The target is a BrnT family toxin from Actinomycetes: MYYDEGVGYRPIQWTERSEEHIARHGVTPEEVEEVVFSRPQWEALGRDDSTLVYGTTDAGRYLLVVLADSVAESEAWYVATARDMTQRERKLFVQKAR

The starting binder is a nanobody (VHH): QVQLVESGGGSVQAGGSLRLSCAASGNTDSIYAMGWFRQAPGKEREGVAALRVRYGSTYYADSVKGRFTVSLDNAKNTVYLQMNSLKPEDTALYYCAASVEKISGSLLRPEDYQYWGQGTQVTVSA

Predicted starting complex, target first:
């Protein structure tokens, strides 16, 4: 097995609701995980203390993932939504991503 | 090609805690996901908690959410299930399972897993 992360790592905790929500945008849990846990990405602060993560999937799809703290599990992310980037967001992503 | 050995089962009073361990051996680099399943007498086997090994994302059955935690120690090729606030309804034979194939969606479906341990009994007394 090859997953190993240092101190402070926050995995995603999936629920039936969060999976169903992102499916409305044609996004799978694996695509979200690829964006959140791979580089390059651009992270920004969102509304209500949410975290915005812009990145690309392994297949090259440009996504925005919106994360919140999981209410059920401390030290975990809850995925509030995920969708394709707008054209403007893609331009900013190219400039800012690391 | 993957072997799984569970341990840590036993008897405990309601409200107690147990930690189950599942040591994987063999071709462990091929493992895509690992999960814990349980079966009470007269019931179908059900998913309890699982993780996708690439990034450690987790899935929990609603009945155990907030009480159970699945985790991976990659150095030991071992998955744990920490069970807190145990209830008599948690009494079951607990199985560790591994998938070497990609799973789309929930990781809590037994039919998606190819390798199984022999099971460890958990008994929770009122």
């Amino acid at each position: 097995m090859y997953y190993d992360e240092g101190v402070g790592y926050r995995p995603i905790q999936w629920t039936e609701r969060s999976e169903e929500h992102i499916a409305r945008h044609g996004v799978t849990p694996e695509e979200v995980e690829e964006v959140v846990f791979s580089r390059p990405q651009w992270e920004a602060l969102g509304r209500d203390d949410s975290t915005l993560v812009y990145g690309t999937t392994d297949a090259g799809r440009y996504l925005l993932v919106v994360l919140a703290d999981s209410v059920a599990e401390s030290e975990a992310w809850y995925v509030a939504t995920a969708r394709d980037m707008t054209q403007r967001e893609r331009k900013l992503f190219v400039q800012k991503a690391r | 090609q993957v072997q799984l050995v569970e341990s840590g089962g036993g008897s405990v009073q309601a409200g107690g805690s147990l930690r189950l361990s599942c040591a994987a051996s063999g071709n462990t680099d091929s493992i895509y996901a690992m999960g814990w399943f349980r079966q009470a007498p007269g019931k179908e086997r059900e998913g309890v908690a699982a993780l996708r090994v690439r990034y450690g994302s987790t899935y929990y059955a609603d009945s155990v959410k907030g009480r159970f935690t699945v985790s991976l120690d990659n150095a030991k090729n071992t998955v744990y299930l920490q069970m807190n606030s145990l209830k008599p309804e948690d009494t079951a034979l607990y199985y560790c399972a591994a998938s070497v194939e990609k799973i789309s969606g929930s990781l809590l479906r037994p039919e998606d897993y190819q390798y199984w341990g022999q099971g460890t009994q958990v008994t929770v007394s009122a």

The site is rich in acidic side chains. Target residues E19, E30 and E33 sit in helices, next to a short strand running from Q13 to E16. The nanobody's CDR2 pairs its backbone with target I12 and W14, while binder R52 and K102 form salt bridges with target E33 and E30, respectively. Numbering is sequential along each chain rather than by an antibody scheme.

All structures and outcomes here are computed, and none has been confirmed by experiment. Each variant is built on, and compared with, the best design so far, called the incumbent. Mutations are always in the binder.

## Variant 1: I103→K

Would I103→K be preferred over the incumbent for engaging the target?

Result: No, predicted binding is about the same. This CDR3 position only grazes target E30, whether as isoleucine or lysine, so the added charge finds no partner. Neighbouring binder K102 loses its salt bridge to E30, with no evident net cost.

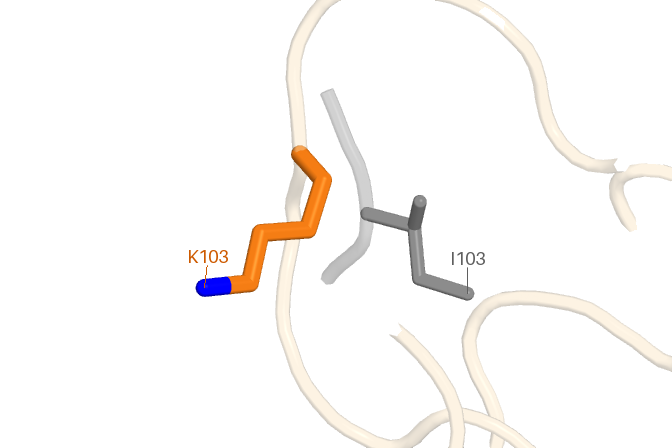
I103→K, with no target residue near enough to draw; close-ups show old side chains in gray, new ones in orange and target residues in blue. Dashes in these pictures mark polar contacts in a single prediction; the text counts only contacts that most of the models share.

## Variant 2: G56→R

Does G56→R do anything to predicted binding?

Result: Not really, it is neutral. The CDR2 glycine brushes target Y3, Y9 and P11, whereas arginine reaches a salt bridge with target E5. An exposed ion pair may gain little over contact with water.

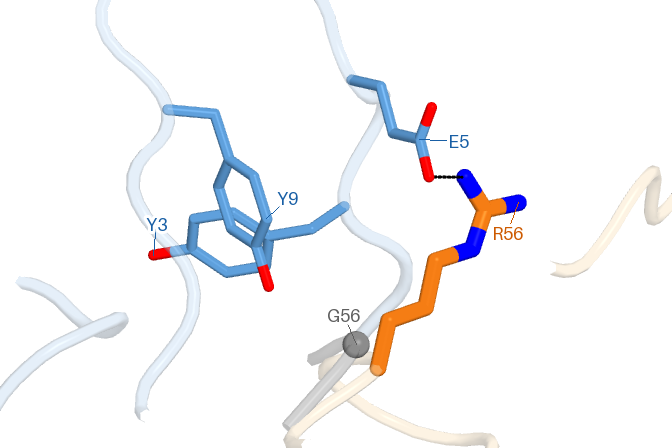
G56→R with target Y3, E5 and Y9.

## Variant 3: G56→L/Y59→T

Is G56→L/Y59→T predicted to be the better binder?

Result: Yes, and both CDR2 mutations carry forward. L56 only skims target Y9 and P11. At position 59, tyrosine rests against target W14 and E19; threonine keeps the W14 contact and hydrogen-bonds to E19. That bond is a plausible contributor, but neither mutation is tested alone.

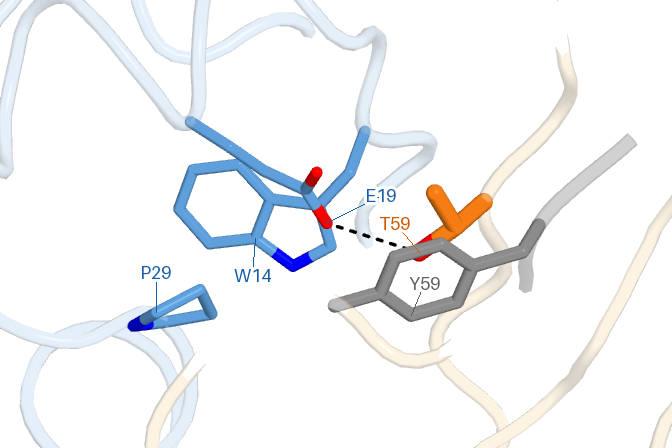
Y59→T with target W14, E19 and P29.

## Variant 4: Y32→E

What is the verdict on Y32→E?

Result: Neutral, in the prediction. The CDR1 tyrosine lies against target E30 and hydrogen-bonds to it, while glutamate makes no lasting contact. Elsewhere, binder S104 gains a backbone hydrogen bond with E30 and binder Y55 meets target E34, which may offset the loss.

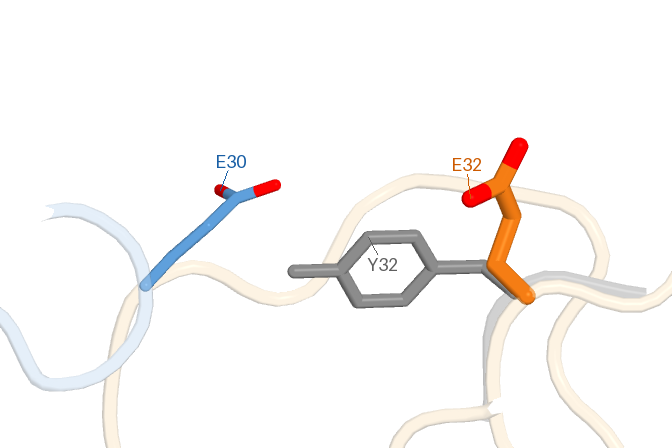
Y32→E with target E30.

## Variant 5: Y32→E/R52→E

Does Y32→E/R52→E make this a weaker binder?

Result: Yes, it is predicted to be far weaker, and the model cannot place it reliably. In the incumbent, Y32 bonds to target E30, and R52 in CDR2 lies across E30 and E33, forming a salt bridge with the latter. Since Y32→E alone is neutral, the damage points to R52→E, which probably swaps attraction for repulsion.

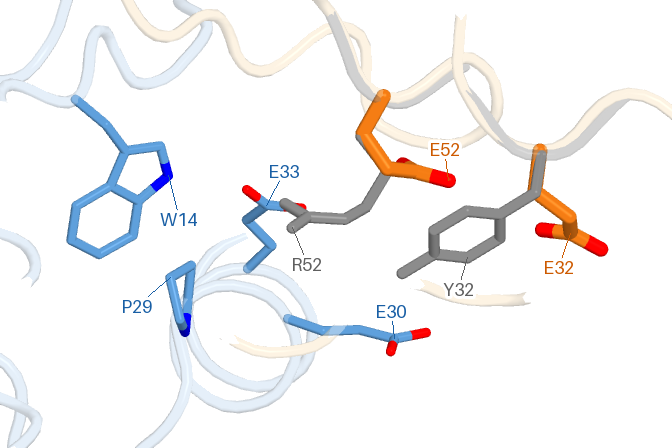
Y32→E/R52→E laid onto the incumbent's pose, with target W14, P29, E30 and E33.

## Variant 6: T58→V/G105→E

Would T58→V/G105→E be preferred over the incumbent?

Result: No, the incumbent is predicted to bind better. V58 keeps the CDR2 backbone bonds to target I12 and W14 and adds contact with Q13. Position 105 in CDR3 stays at the fringe of target P29. The contacts show no clear cause, though an extra acid near this acidic surface, or the loss of glycine's flexibility, could be responsible.

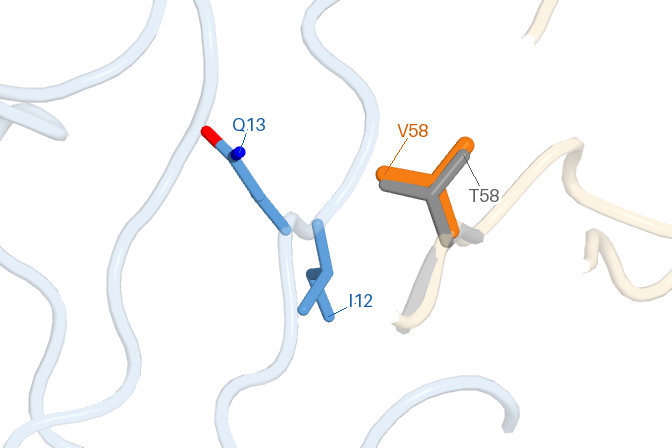
T58→V with target I12 and Q13.

## Variant 7: T59→F

Does T59→F change predicted binding at all?

Result: Not appreciably. Phenylalanine gives up threonine's hydrogen bond to target E19 but nestles against W14, E19 and P29. Broader nonpolar contact seems to be an even trade for the polar bond.

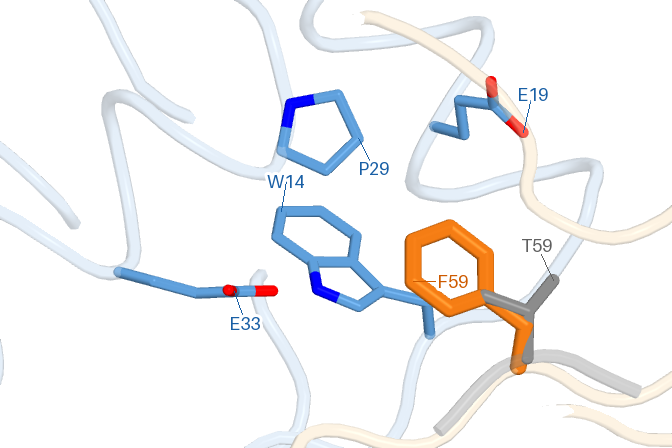
T59→F with target W14, E19, P29 and E33.

## Variant 8: Y32→F/K102→T

Is Y32→F/K102→T predicted to be the better binder?

Result: No, it is predicted to be far worse, with no dependable binding arrangement. Both original residues engage target E30, Y32 through its hydroxyl and K102 through its charge, and this pair removes both groups. Earlier variants tolerate losing either bond, so losing them together may be the problem.

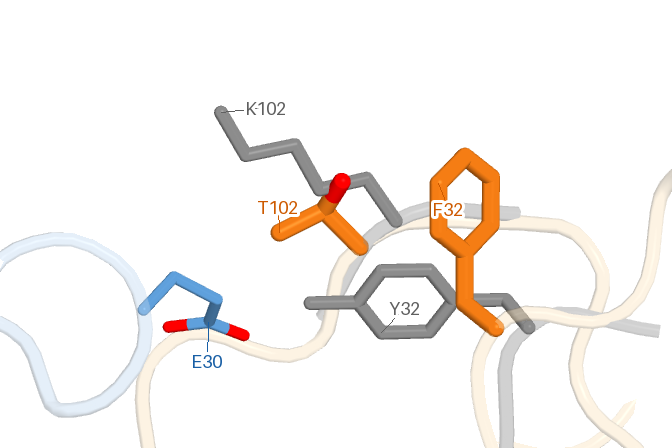
Y32→F/K102→T with target E30.

## Variant 9: Y32→H/T59→F

What is the verdict on Y32→H/T59→F?

Result: Predicted to be beneficial, so this becomes the incumbent. F59 again trades the E19 hydrogen bond for contact with target W14, E19 and P29. H32 gives up tyrosine's hold on target E30 and finds no steady partner. Binder S104 gains a backbone bond with E30, while binder Y55 loses its bond to target S38.

Because T59→F alone is neutral, the gain needs H32, by itself or together with F59. Removing the tyrosine may let CDR3 settle against E30, although the same S104 bond brings no net gain in variant 4.

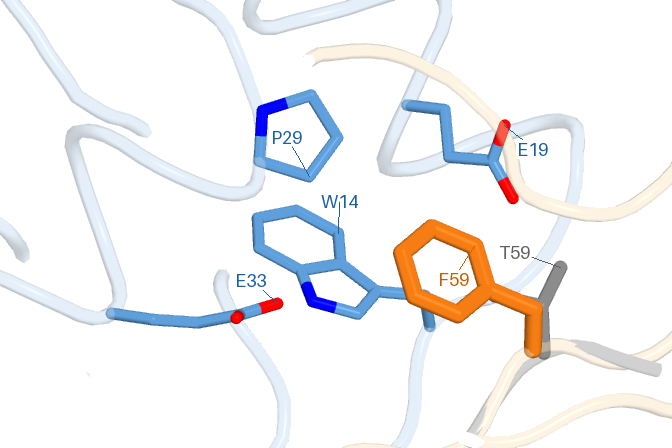
T59→F with target W14, E19, P29 and E33.

## Variant 10: R52→Y/S57→T

Does R52→Y/S57→T weaken binding?

Result: Yes, the predicted loss is large, and no trustworthy pose emerges. In the incumbent, both CDR2 residues hold target E33, R52 by a salt bridge and S57 by a hydrogen bond. Tyrosine removes the charge, and threonine's extra methyl may crowd the spot; their shares cannot be separated.

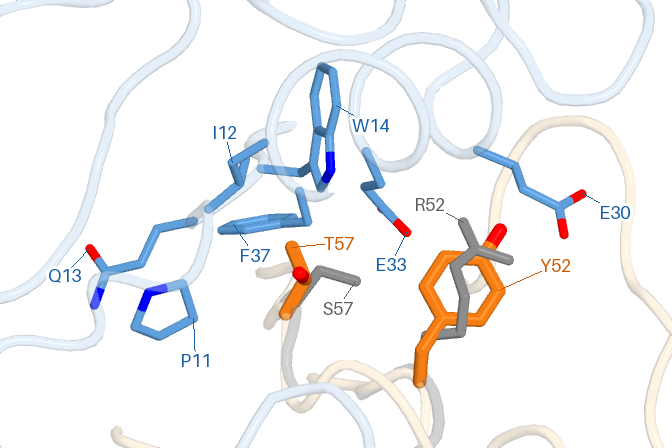
R52→Y/S57→T laid onto the incumbent's pose, with nearby target residues including W14, E30, E33 and F37.

## Variant 11: S104→N

Would S104→N be preferred over the incumbent?

Result: No, the incumbent is predicted to bind far better. The backbone hydrogen bond between this CDR3 position and target E30 disappears, leaving asparagine in glancing contact with T28 and E30. A larger side chain probably keeps the loop from approaching closely enough, showing how even a backbone bond can depend on residue size.

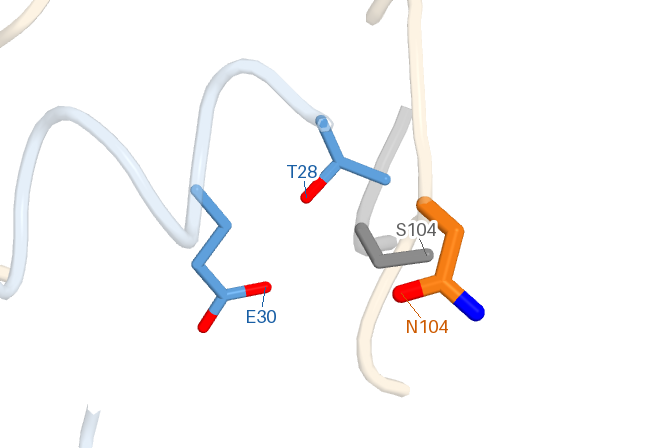
S104→N with target T28 and E30.

## Variant 12: S57→E/S104→I

Does S57→E/S104→I do anything to predicted binding?

Result: Yes, it weakens it greatly, and the model finds no convincing complex. Glutamate replaces a hydrogen-bond donor to target E33 with a like charge. Isoleucine puts branched bulk where serine's backbone bonds to target E30. Either could be enough.

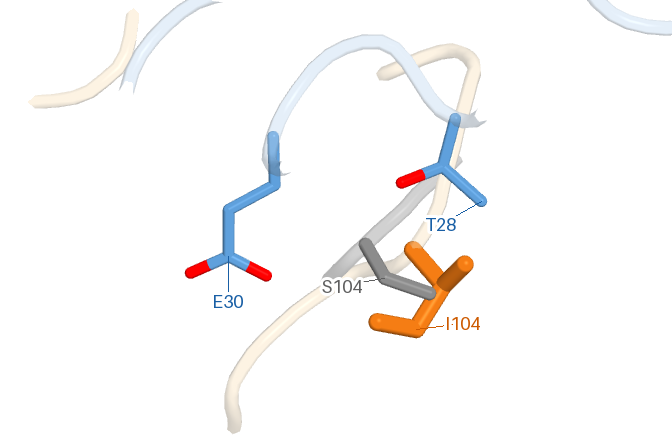
S104→I laid onto the incumbent's pose, with target T28 and E30.

## Variant 13: F59→Y/S106→L

Is F59→Y/S106→L predicted to be the better binder?

Result: No, it is predicted to be much worse. Tyrosine keeps only target W14 from phenylalanine's three partners. In CDR3, S106 hydrogen-bonds to target E19, whereas leucine merely leans on it. Binder D62 also loses contact with target E16, though Y55 regains its bond to target S38. Two larger side chains may be too much for the space around E19.

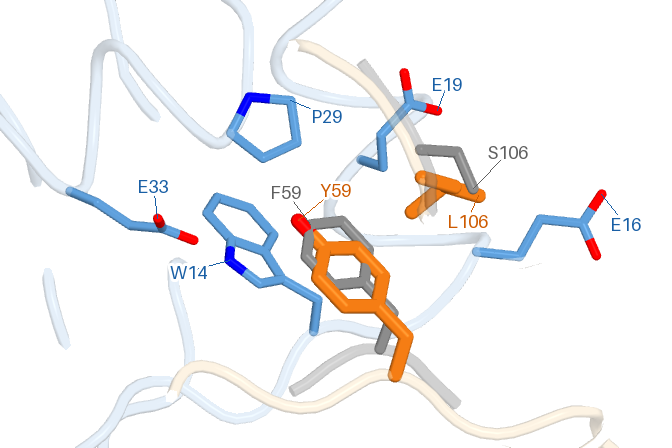
F59→Y/S106→L with target W14, E16, E19, P29 and E33.

## Variant 14: S57→G/S106→R

What is the verdict on S57→G/S106→R?

Result: Strongly detrimental, by prediction. R106 replaces serine's bond to target E19 with salt bridges to both E16 and E19, and binder Y55 and T58 gain hydrogen bonds to target S38 and I12, respectively. However, G57 loses the bond to target E33, and binder Y60 loses its backbone pairing with target W14. The new contacts apparently cannot make up for a loosened CDR2, although arginine's bulk could also be at fault.

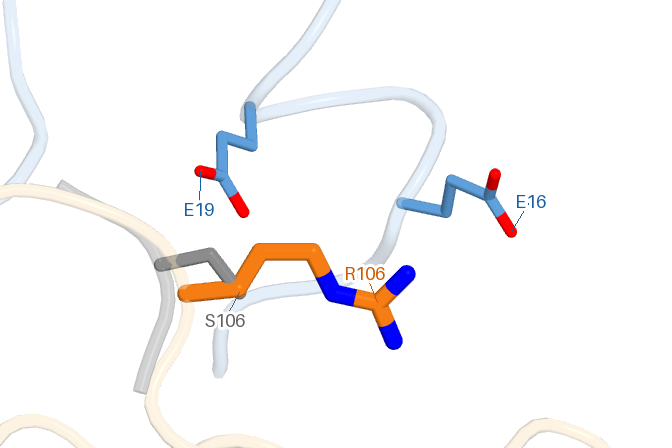
S106→R with target E16 and E19.

## Variant 15: R54→F/Y55→F

Does R54→F/Y55→F make this a weaker binder?

Result: Yes, far weaker in the prediction, and its placement is uncertain. In the incumbent's CDR2, R54 forms a salt bridge with target D58, while Y55 rests on target E33 and F37 and makes a backbone hydrogen bond to Y9. Two phenylalanines strip a charge and a hydroxyl from a partly polar contact, but which loss matters is unresolved.

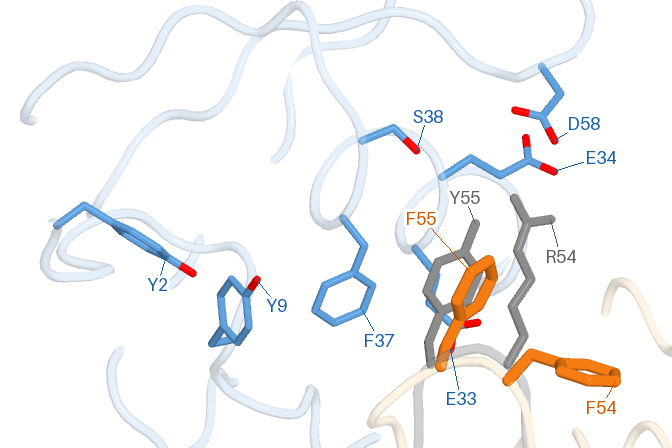
R54→F/Y55→F with nearby target residues including Y9, E33, F37 and D58.

## Variant 16: S57→G/T58→P

Would S57→G/T58→P be preferred over the incumbent?

Result: No, it is predicted to be far worse and yields no reliable pose. Glycine removes the hydroxyl that bonds to target E33. Proline lacks a backbone NH, so it cannot fully reproduce T58's pairing with target I12 and W14. Both plausibly undermine the CDR2 anchor.

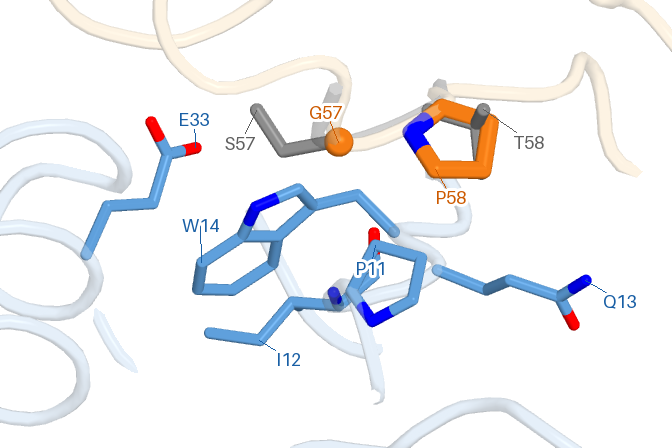
S57→G/T58→P laid onto the incumbent's pose, with target P11, I12, Q13, W14 and E33.

## Variant 17: I103→K

Does I103→K affect predicted binding in the current incumbent?

Result: Yes, it weakens it. As before, both side chains only graze target E30. This time, neighbouring S104 loses its backbone bond to E30, despite new links from binder R54 to target E34 and binder Y55 to target S38. The starting design has no such S104 bond to lose, which may explain why the same mutation is neutral there.

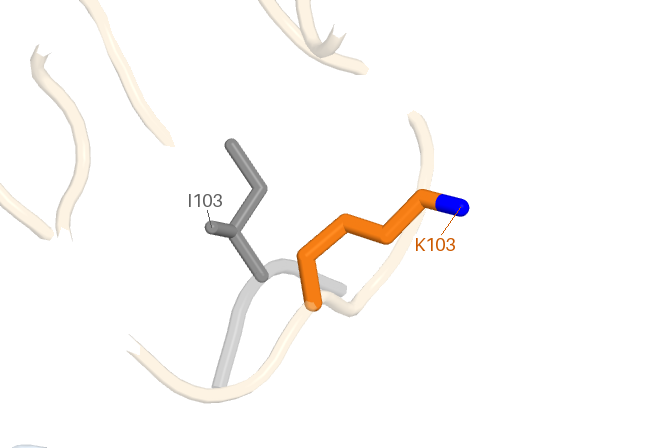
I103→K, with no target residue near enough to draw.

## Variant 18: H32→D

Is H32→D predicted to be the better binder?

Result: Yes, and it becomes the incumbent. Neither histidine nor aspartate makes steady contact with the target, and the only other change is the loss of binder R54's salt bridge to target D58. The contacts do not explain the gain.

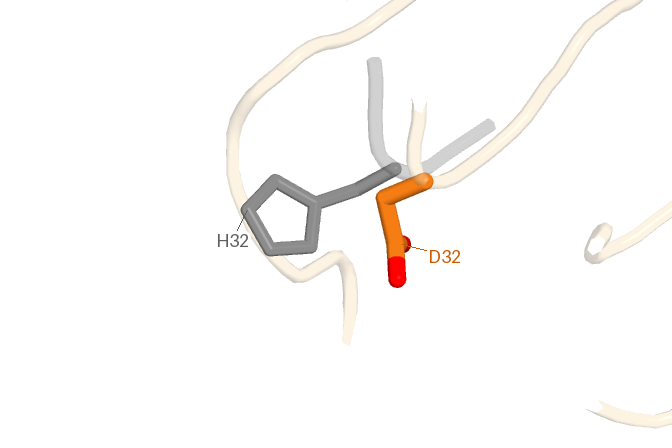
H32→D, with no target residue near enough to draw.

## The final design

The best design overall carries Y32→D/G56→L/Y59→F and is predicted to bind far better than the start, with a confidently modelled interface.

Its sequence is: QVQLVESGGGSVQAGGSLRLSCAASGNTDSIDAMGWFRQAPGKEREGVAALRVRYLSTFYADSVKGRFTVSLDNAKNTVYLQMNSLKPEDTALYYCAASVEKISGSLLRPEDYQYWGQGTQVTVSA

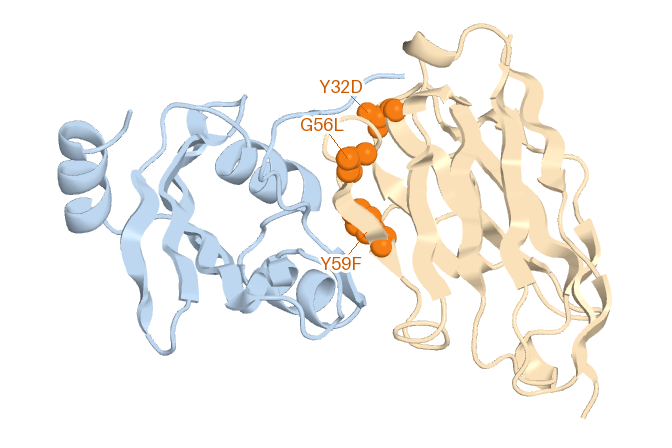
The final complex, with the target in pale blue, the binder in pale orange and side chains that differ from the start as orange spheres.

## What this target wants

The predictions favor an intact CDR2 anchor. That means a positive R52 against target E30 and E33, a small hydrogen-bonding S57 at E33, and backbone pairing from binder T58 and Y60 to target I12 and W14. Binder Y55 covers target F37, and F59 fits against W14, E19 and P29, though threonine does about as well at 59 where the two are directly compared.

In CDR3, they favor K102 paired with target E30 and small serines at 104 and 106, bonding to E30 through the backbone and to E19, respectively. Position 32 need not touch the target, and aspartate is preferred there over histidine for reasons that remain unclear.

The modelled results argue against acids facing target E33, proline in the paired backbone, and extra bulk at 104 or 106, although much of that evidence comes from paired mutations. They also caution against adding positive charge simply because the site is acidic: no variant that introduces lysine or arginine improves predicted binding.